The binder covers a largely helical face of its target, a RelE/StbE family mRNA interferase toxin from a type II toxin-antitoxin system of the Microgenomates group. This surface mixes hydrophobic and charged side chains and includes a strand near the N-terminus. The binder is an antibody Fv, numbered sequentially along each chain. All structures and binding outcomes here come from computation, not from measurement.

Target sequence: MEIEFGSKFNRKLIKIYRKNRSVGYKIDRKINILTTNPDAGALRLHKLSGEKRGYWSISIESDLRIIFCFTKAGILLTDIGSHDEVY

Starting design: VH: QVQLVQSGAEVKKPGESLKISCKGSGYTFTDYSIGWVRQKPGKGLEWVGIIDPRDSYTRYSPSFQGLVTFSADKSSSTAYLQWSSLQASDTAIYYCARELGVLGVADDTVWGQGTTVTVSS VL: QSVLTQPPSASGTPGQRVTISCSGGSSKIRSYIVNWYQQLPATAPKLLIYNNDYRPSGVSDRFSGSKSGTSASLAISGLQSVDEADYFCAAFDFSKRRLLFGGGTKLTVL

Predicted structure:
């Protein structure tokens, strides 16, 4: 499974990492789980609806999630942030 | 002052085990990951992987998976790189570096001085 | 072979401006955050440029980074003999979750 990181995701990831390094490590670990065991309960993987139809979400911590979509080769990470920032 | 001090040079034979060390000082050791890099004689840099000393979480470069083991000792602020059975192709300089390979975006990377490992019959 | 391609060597005379390129294919470098490392002879590498074009504290402003289209570049202005070193670009490969280094460029000051 290939993972592509969208430019918006990367810019936000860099900011999060610099502000709180520990959160950056959590993100790295959750992405690893997503690639090896996407059905793990810790991810809280679910489909999105409405304007985000075709996208999925995983939880990093209580108010931080990653938004992604599936591609032919794997997944594209498109956004990261709080509920209000990404929906 | 932030420093990473690595253990001294090693001369080994194929099949022998080896554990080299990287001691951090001047910062809170458990707040930062430690990356490992290999440089074969006359060659470029190769990322070996990372360890998070807080809980010993590790990620290895695919080409090193199963060939080396990382560990860390919080009480001595020391990270380790270990082989169970050395090969001649392991001959290289091995560097540790703070924050090298967690998403690749660190601005505060600090490198150790390197440990030369020579493996020959 | 390295995924990040650098010329194996570069040269210049004192006072000149020299550039070193780093490419990862037509679309890959555009997506990467690129760092540059300097390795002086018989020493550990050191961070020279991060986040494409930022300098860490203590790095001379003669060094600059840029990224355009399909390549990144390191520029060294006012070339000095102490700049004679190996220079490596680096980027994180998100697909393989590994740090990539370019093959390195040996800079000779004539």
């Amino acid at each position: 499974m290939e993972i592509e990181f969208g430019s918006k995701f990367n810019r936000k990831l860099i900011k999060i990492y610099r502000k709180n390094r520990s959160v950056g490590y959590k993100i790295d670990r959750k992405i690893n789980i997503l690639t090896t065991n996407p059905d793990a309960g810790a991810l809280r993987l679910h489909k999105l609806s409405g304007e985000k139809r075709g996208y999925w979400s995983i939880s990093i911590e209580s108010d931080l999630r990653i938004i992604f979509c599936f591609t032919k080769a794997g997944i594209l990470l498109t956004d990261i942030g709080s509920h209000d920032e990404v929906y | 002052q932030v420093q990473l001090v690595q253990s001294g040079a090693e001369v080994k034979k194929p099949g022998e085990s080896l554990k080299i060390s990287c001691k951090g000082s001047g910062y809170t050791f458990t707040d930062y990951s430690i990356g490992w890099v290999r440089q074969k004689p006359g060659k470029g840099l190769e990322w070996v992987g990372i360890i998070d000393p807080r809980d010993s979480y590790t990620r290895y470069s695919p080409s090193f998976q199963g060939l080396v083991t990382f560990s860390a000792d919080k009480s001595s602020s020391t990270a380790y790189l270990q082989w169970s059975s050395l090969q001649a192709s392991d001959t290289a300089i091995y560097y540790c570096a703070r924050e090298l390979g967690v998403l690749g975006v660190a601005d505060d990377t600090v490198w150790g001085q390197g440990t030369t490992v020579t493996v020959s019959s | 072979q390295s995924v990040l391609t650098q010329p194996p060597s570069a040269s210049g005379t004192p006072g000149q401006r020299v550039t070193i390129s780093c490419s990862g294919g037509s679309s890959k470098i555009r997506s990467y955050i690129v760092n540059w490392y300097q390795q002086l002879p018989a020493t550990a590498p050191k961070l020279l440029i991060y986040n494409n074009d930022y300098r860490p504290s203590g790095v001379s402003d003669r060094f600059s980074g840029s990224k355009s289209g399909t390549s990144a570049s390191l520029a060294i202005s006012g070339l000095q003999s102490v700049d004679e070193a190996d220079y490596f670009c680096a980027a994180f490969d998100f697909s393989k979750r590994r740090l990539l280094f370019g093959g390195g460029t040996k800079l000779t000051v004539l």

At the start, the heavy-chain CDR-H3 loop lies against target L13, I14, Y17, R21 and Y25, while CDR-H2 meets target D28 and R29. The light-chain CDR-L3 loop reaches target F5, D28 and N32.

## Step 1: heavy-chain D31S and E99D

What happens with D31S in CDR-H1 and E99D in CDR-H3?

Result: Predicted binding is improved, and both mutations are kept. Heavy-chain position 31 only grazes the target before and after. The shorter D99 retains the hydrogen bonds to target Y17 and Y25 and the salt bridge to R21, while its packing moves from R21 and Y25 to Y17. Heavy-chain D107 gains a salt bridge to target R21, and heavy-chain R54 a hydrogen bond to target S22. This step cannot apportion the credit.

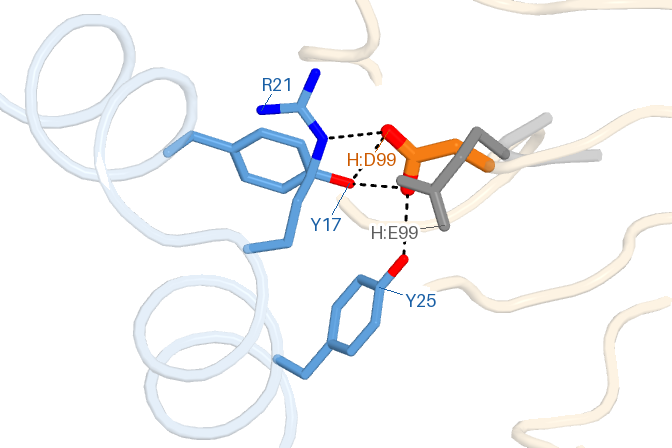
Heavy-chain E99D beside target Y17, R21 and Y25, with the old side chain gray, the new one orange and target residues blue. The close-ups each come from a single predicted structure, whose polar contacts are dashed; the text counts only contacts that most of the models share.

## Step 2: heavy-chain A106W and light-chain F94L

How does the design fare with A106W in CDR-H3 and F94L in CDR-L3?

Result: It comes out behind in the prediction. The bulky W106 meets target Y17, R18 and R21, but the pose shifts and heavy-chain D99 loses its hold on Y17. Light-chain L94 keeps target F5 but gives up I3 and I31, which phenylalanine reached. Either mutation could be responsible.

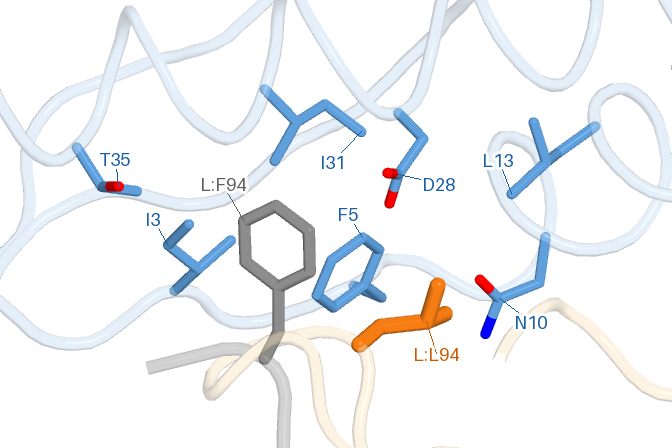
Light-chain F94L, shown with target residues including I3, F5 and I31.

## Step 3: heavy-chain R54K

Does R54K, exchanging one positive side chain for another in CDR-H2, matter?

Result: Predicted binding is essentially unchanged, and arginine stays. Lysine only brushes target S22, where arginine made a hydrogen bond, so that bond seems to contribute little.

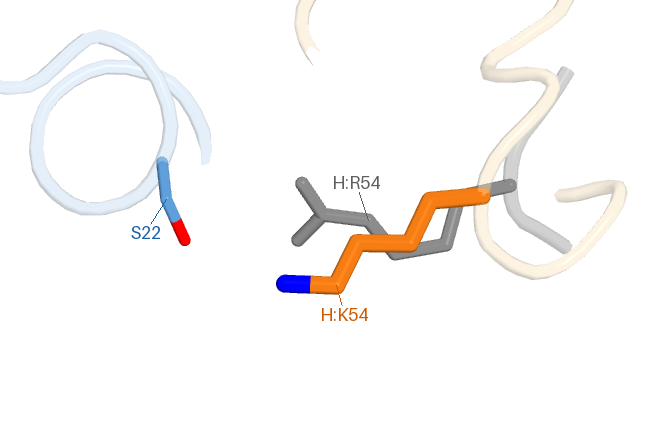
Heavy-chain R54K next to target S22.

## Step 4: heavy-chain Y57W and D99S

What follows from Y57W in CDR-H2 together with D99S in CDR-H3?

Result: Predicted binding is greatly reduced, and the variant cannot be placed reliably on the target. Previously, heavy-chain Y57 rested against target R29, and heavy-chain D99 linked target Y17, R21 and Y25. Serine cannot form a salt bridge and tryptophan needs more room, but their effects cannot be separated.

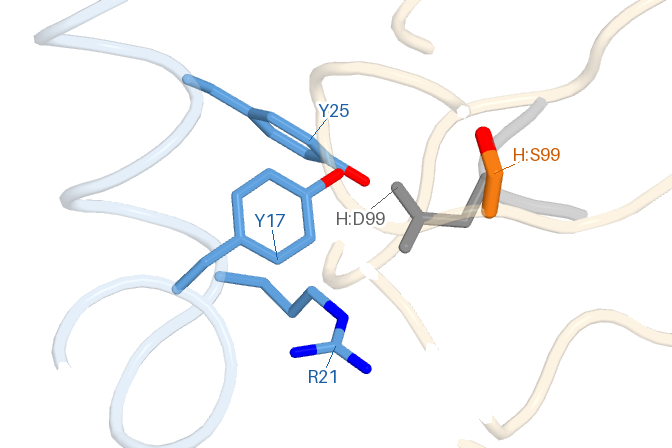
Heavy-chain D99S with target Y17, R21 and Y25, the variant overlaid on the earlier design's pose.

## Step 5: heavy-chain V102D and light-chain F94V

What is the effect of V102D in CDR-H3 with F94V in CDR-L3?

Result: The pair falls far behind in the prediction, with no trustworthy pose. Heavy-chain V102 lay against target Y17, Y25 and D28, so an aspartate there might be repelled by D28. Valine at light-chain 94 may be too short to cover target I3, F5 and I31. Neither explanation is tested alone.

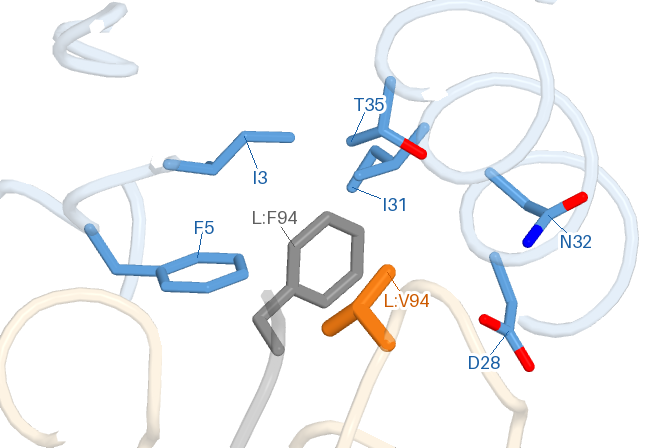
Light-chain F94V among target residues including I3, F5 and I31.

## Step 6: heavy-chain D99W

What does D99W, an aromatic in place of an acid in CDR-H3, do?

Result: Predicted binding is sharply reduced. Tryptophan makes no lasting contact, forfeiting the bonds to target Y17, R21 and Y25. The salt bridge from heavy-chain R59 to target D28 also disappears. This polar site appears to suit a small acid much better than a large ring.

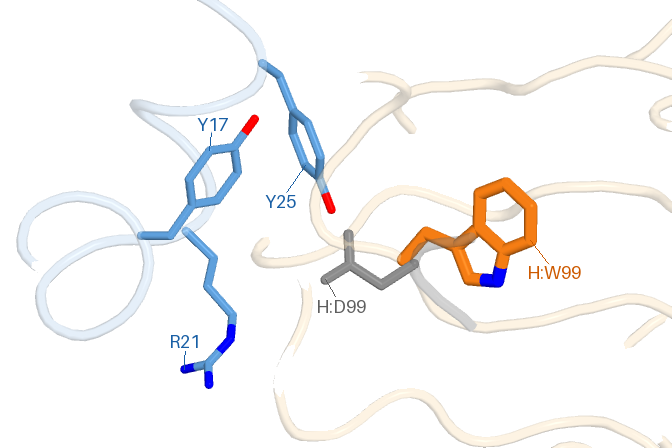
Heavy-chain D99W with target Y17, R21 and Y25.

## Step 7: light-chain R98G

How does R98G, which removes a side chain from CDR-L3, compare?

Result: It comes out far ahead in the prediction and joins the best design so far. Neither residue touches the target consistently. Heavy-chain L103 gains contact with target F5, while other contacts go, including the salt bridge from heavy-chain D108 to target R21. These changes do not explain so large a gain, though glycine might let the loops settle differently.

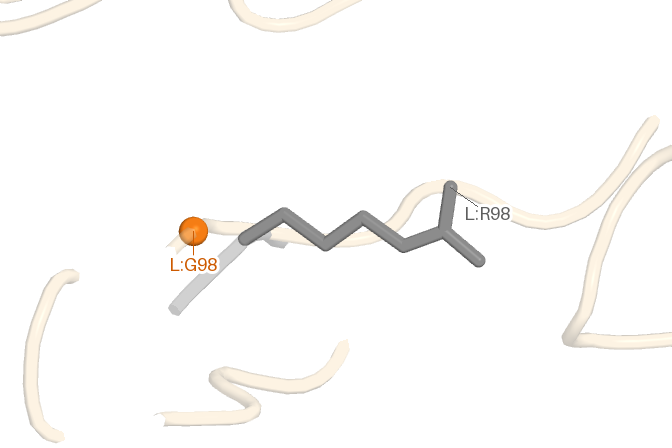
Light-chain R98G, with no target residue near enough to draw.

## Step 8: heavy-chain D99E

What happens when D99E restores the original glutamate in CDR-H3?

Result: Predicted binding is greatly reduced. Despite having the same charge, glutamate holds none of aspartate's contacts with target Y17, R21 and Y25, and heavy-chain L103 leaves target F5. Glutamate did make those polar bonds in the starting design, so its extra length is probably a problem of fit in the present loop arrangement.

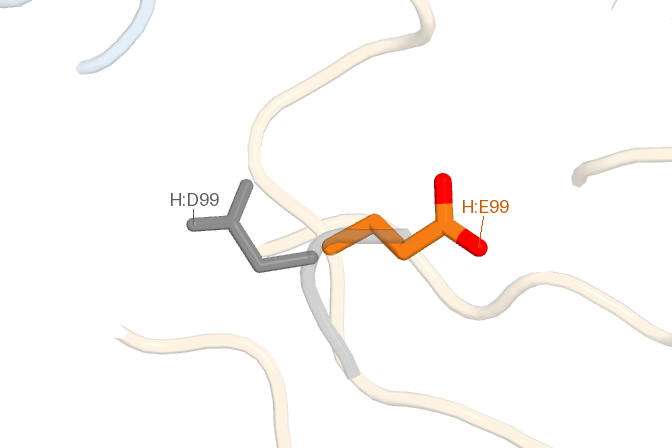
Heavy-chain D99E, with the old binder overlaid on the new pose and no target residue near enough to draw.

## Step 9: heavy-chain Y57S

How does the design respond to Y57S in CDR-H2?

Result: It comes out far behind in the prediction. Serine forms a hydrogen bond to target R29 in place of the ring's packing. Elsewhere, heavy-chain R59, D99 and L103 lose contacts with target N32, Y25 and F5, respectively. A broad ring against arginine may steady the interface in a way that a small hydroxyl side chain cannot.

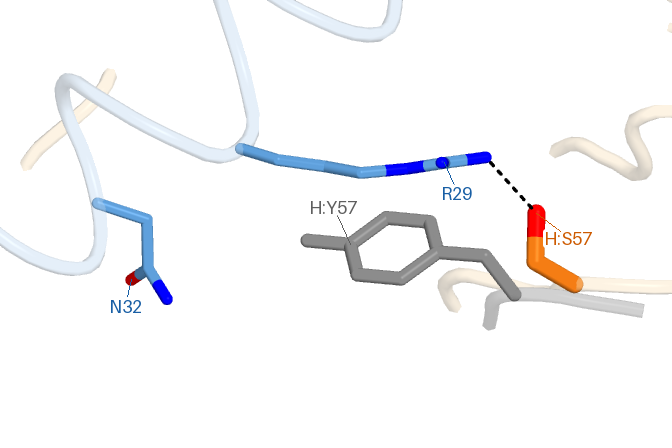
Heavy-chain Y57S near target R29 and N32.

## Step 10: heavy-chain R59H and light-chain N51M

What comes of R59H in CDR-H2 plus N51M in CDR-L2?

Result: Predicted binding is reduced. Histidine, shorter and mostly neutral, loses the salt bridge to target D28 and only skims N32. Methionine lies against target N10 and I14 but lacks asparagine's hydrogen bond to N10. Each mutation gives up a polar bond, so either could account for the decline.

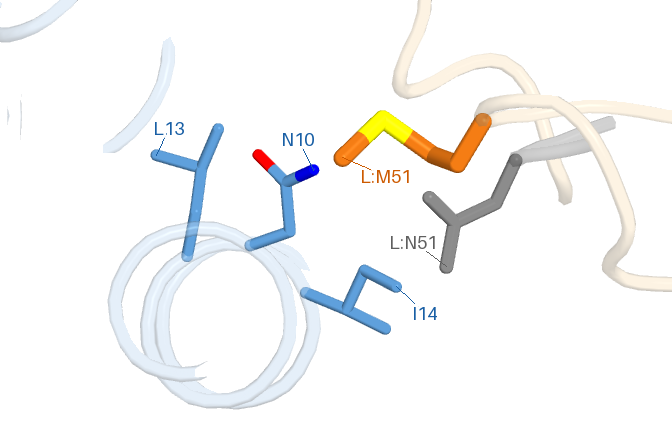
Light-chain N51M beside target N10, L13 and I14.

## Step 11: heavy-chain Y57T

What about Y57T, placing a branched polar residue in CDR-H2?

Result: This variant lands far behind in the prediction. Threonine has no persistent target contact, and heavy-chain D52 loses its salt bridge to target R29. Together with serine's result, this suggests that the tyrosine ring matters more than simply having a hydroxyl.

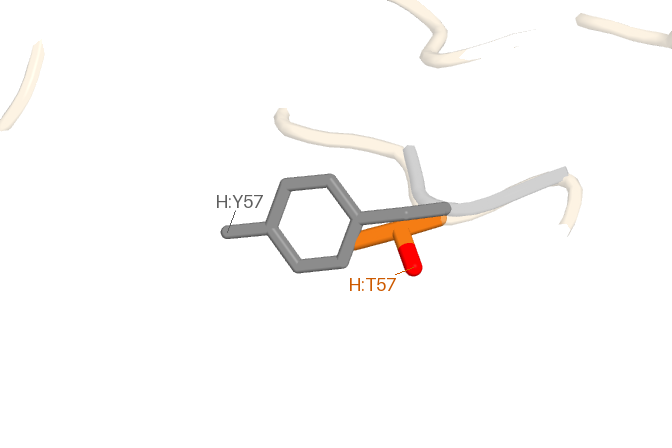
Heavy-chain Y57T, with the old binder overlaid on the new pose and no target residue close enough to show.

## Step 12: heavy-chain D55Q and light-chain S95Y

Where do D55Q in CDR-H2 and S95Y in CDR-L3 leave the design?

Result: Predicted binding is reduced. Neutral glutamine drops the salt bridge to target R29, and heavy-chain D52 loses its own as well. Light-chain Y95 reaches target T35, whereas serine only grazed M1 and E2. The lost charge pairing is a plausible cause, although the tyrosine could also contribute.

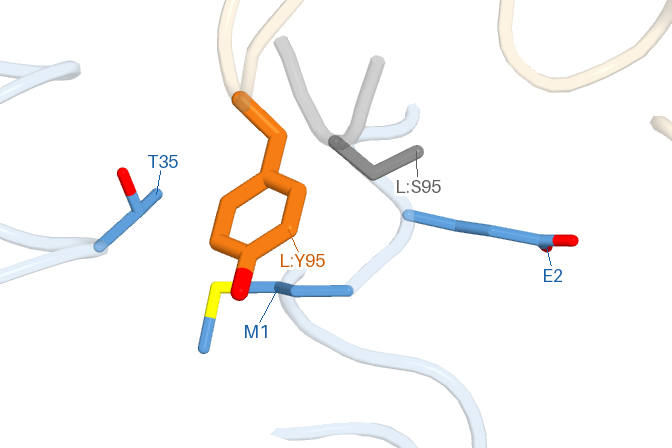
Light-chain S95Y with target M1, E2 and T35.

## Step 13: heavy-chain L103S

What does L103S, making CDR-H3 more polar, change?

Result: The design comes out behind in the prediction. Leucine nestled among target F5, L13, Y17, G24, I27 and D28. Serine offers only a hydrogen bond to Y17, and heavy-chain D99 loses its own bond to that residue. This largely hydrophobic hollow seems to need a nonpolar side chain to fill it.

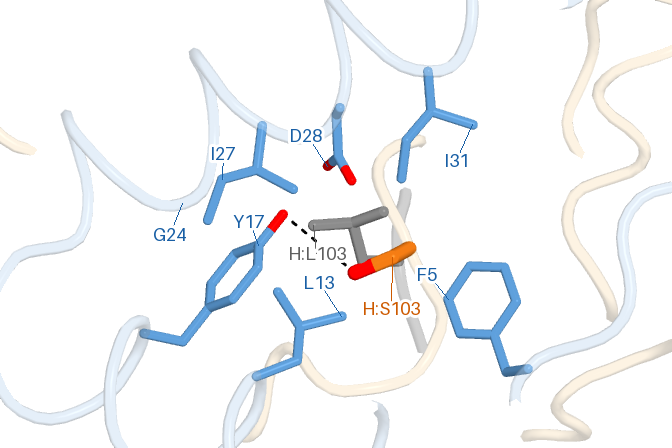
Heavy-chain L103S among target residues including F5, L13, Y17 and I27.

## Step 14: heavy-chain V102L and light-chain F94Y

What is the outcome of V102L in CDR-H3 with F94Y in CDR-L3?

Result: Predicted binding is improved, and both mutations enter the best design so far. Heavy-chain L102 touches target D28, as valine did. Light-chain Y94 keeps target I3, I31 and N32, gives up F5 and adds a hydrogen bond to D28. That bond is a likely contributor, but leucine's share is unknown.

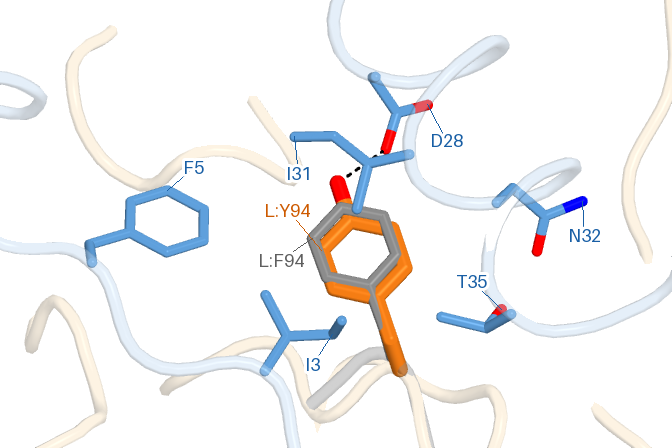
Light-chain F94Y with target residues including I3, D28, I31 and N32.

## Step 15: heavy-chain Y32F and light-chain Y94E

How do Y32F in CDR-H1 and Y94E in CDR-L3 perform?

Result: They come out behind in the prediction. Heavy-chain F32 still leans on target R21. Light-chain E94 touches target I3 and T35 but loses I31, N32 and the hydrogen bond to D28. An acid near D28 and hydrophobic residues looks the likelier cause, though it is not tested alone.

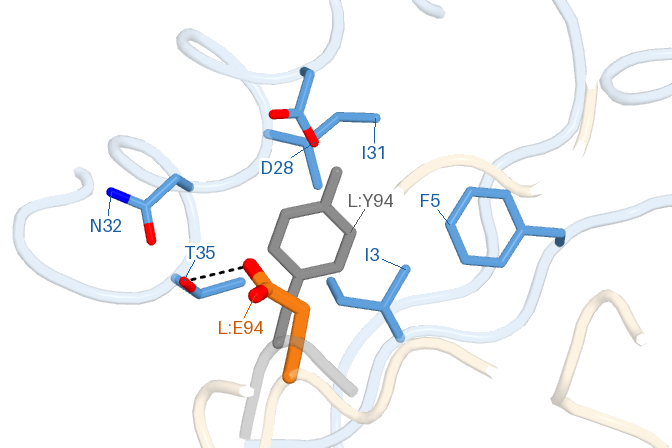
Light-chain Y94E with target residues including I3, D28, I31 and T35.

## What the predictions favor

The best design overall comes from step 14. It carries heavy-chain D31S, E99D and V102L with light-chain F94Y and R98G. Its modelled interface is confident, and its predicted binding is far better than at the start.

Final design: VH: QVQLVQSGAEVKKPGESLKISCKGSGYTFTSYSIGWVRQKPGKGLEWVGIIDPRDSYTRYSPSFQGLVTFSADKSSSTAYLQWSSLQASDTAIYYCARDLGLLGVADDTVWGQGTTVTVSS VL: QSVLTQPPSASGTPGQRVTISCSGGSSKIRSYIVNWYQQLPATAPKLLIYNNDYRPSGVSDRFSGSKSGTSASLAISGLQSVDEADYFCAAFDYSKRGLLFGGGTKLTVL

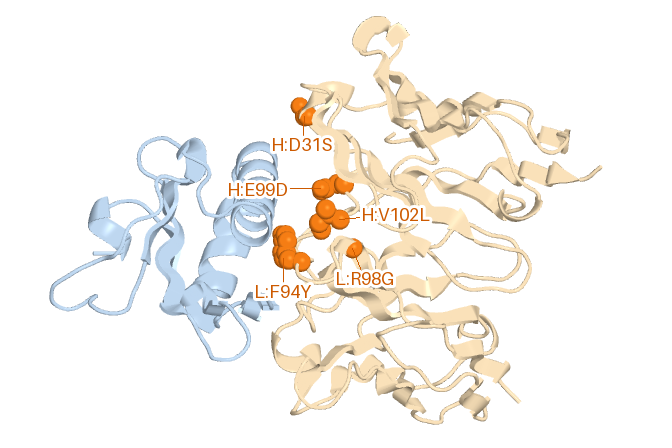
The final complex, with the target pale blue, the binder pale orange and side chains that differ from the start as orange spheres.

Single mutations give the clearest guidance. The predictions favor a short acid at heavy-chain 99 for target Y17, R21 and Y25, tyrosine at heavy-chain 57 against target R29, and leucine at heavy-chain 103 in the hollow around target F5, L13 and I27. They also favor glycine over arginine at light-chain 98, apparently for indirect reasons.

Paired mutations more tentatively support an aromatic residue at light-chain 94 near target I3, I31 and D28, and a nonpolar one at heavy-chain 102. They also argue for keeping heavy-chain D55 opposite target R29, heavy-chain R59 opposite target D28, and light-chain N51 beside target N10.

On these predictions, avoid enlarging heavy-chain 99, replacing heavy-chain 57 or 103 with small polar residues, and, less certainly, bringing acids close to target D28.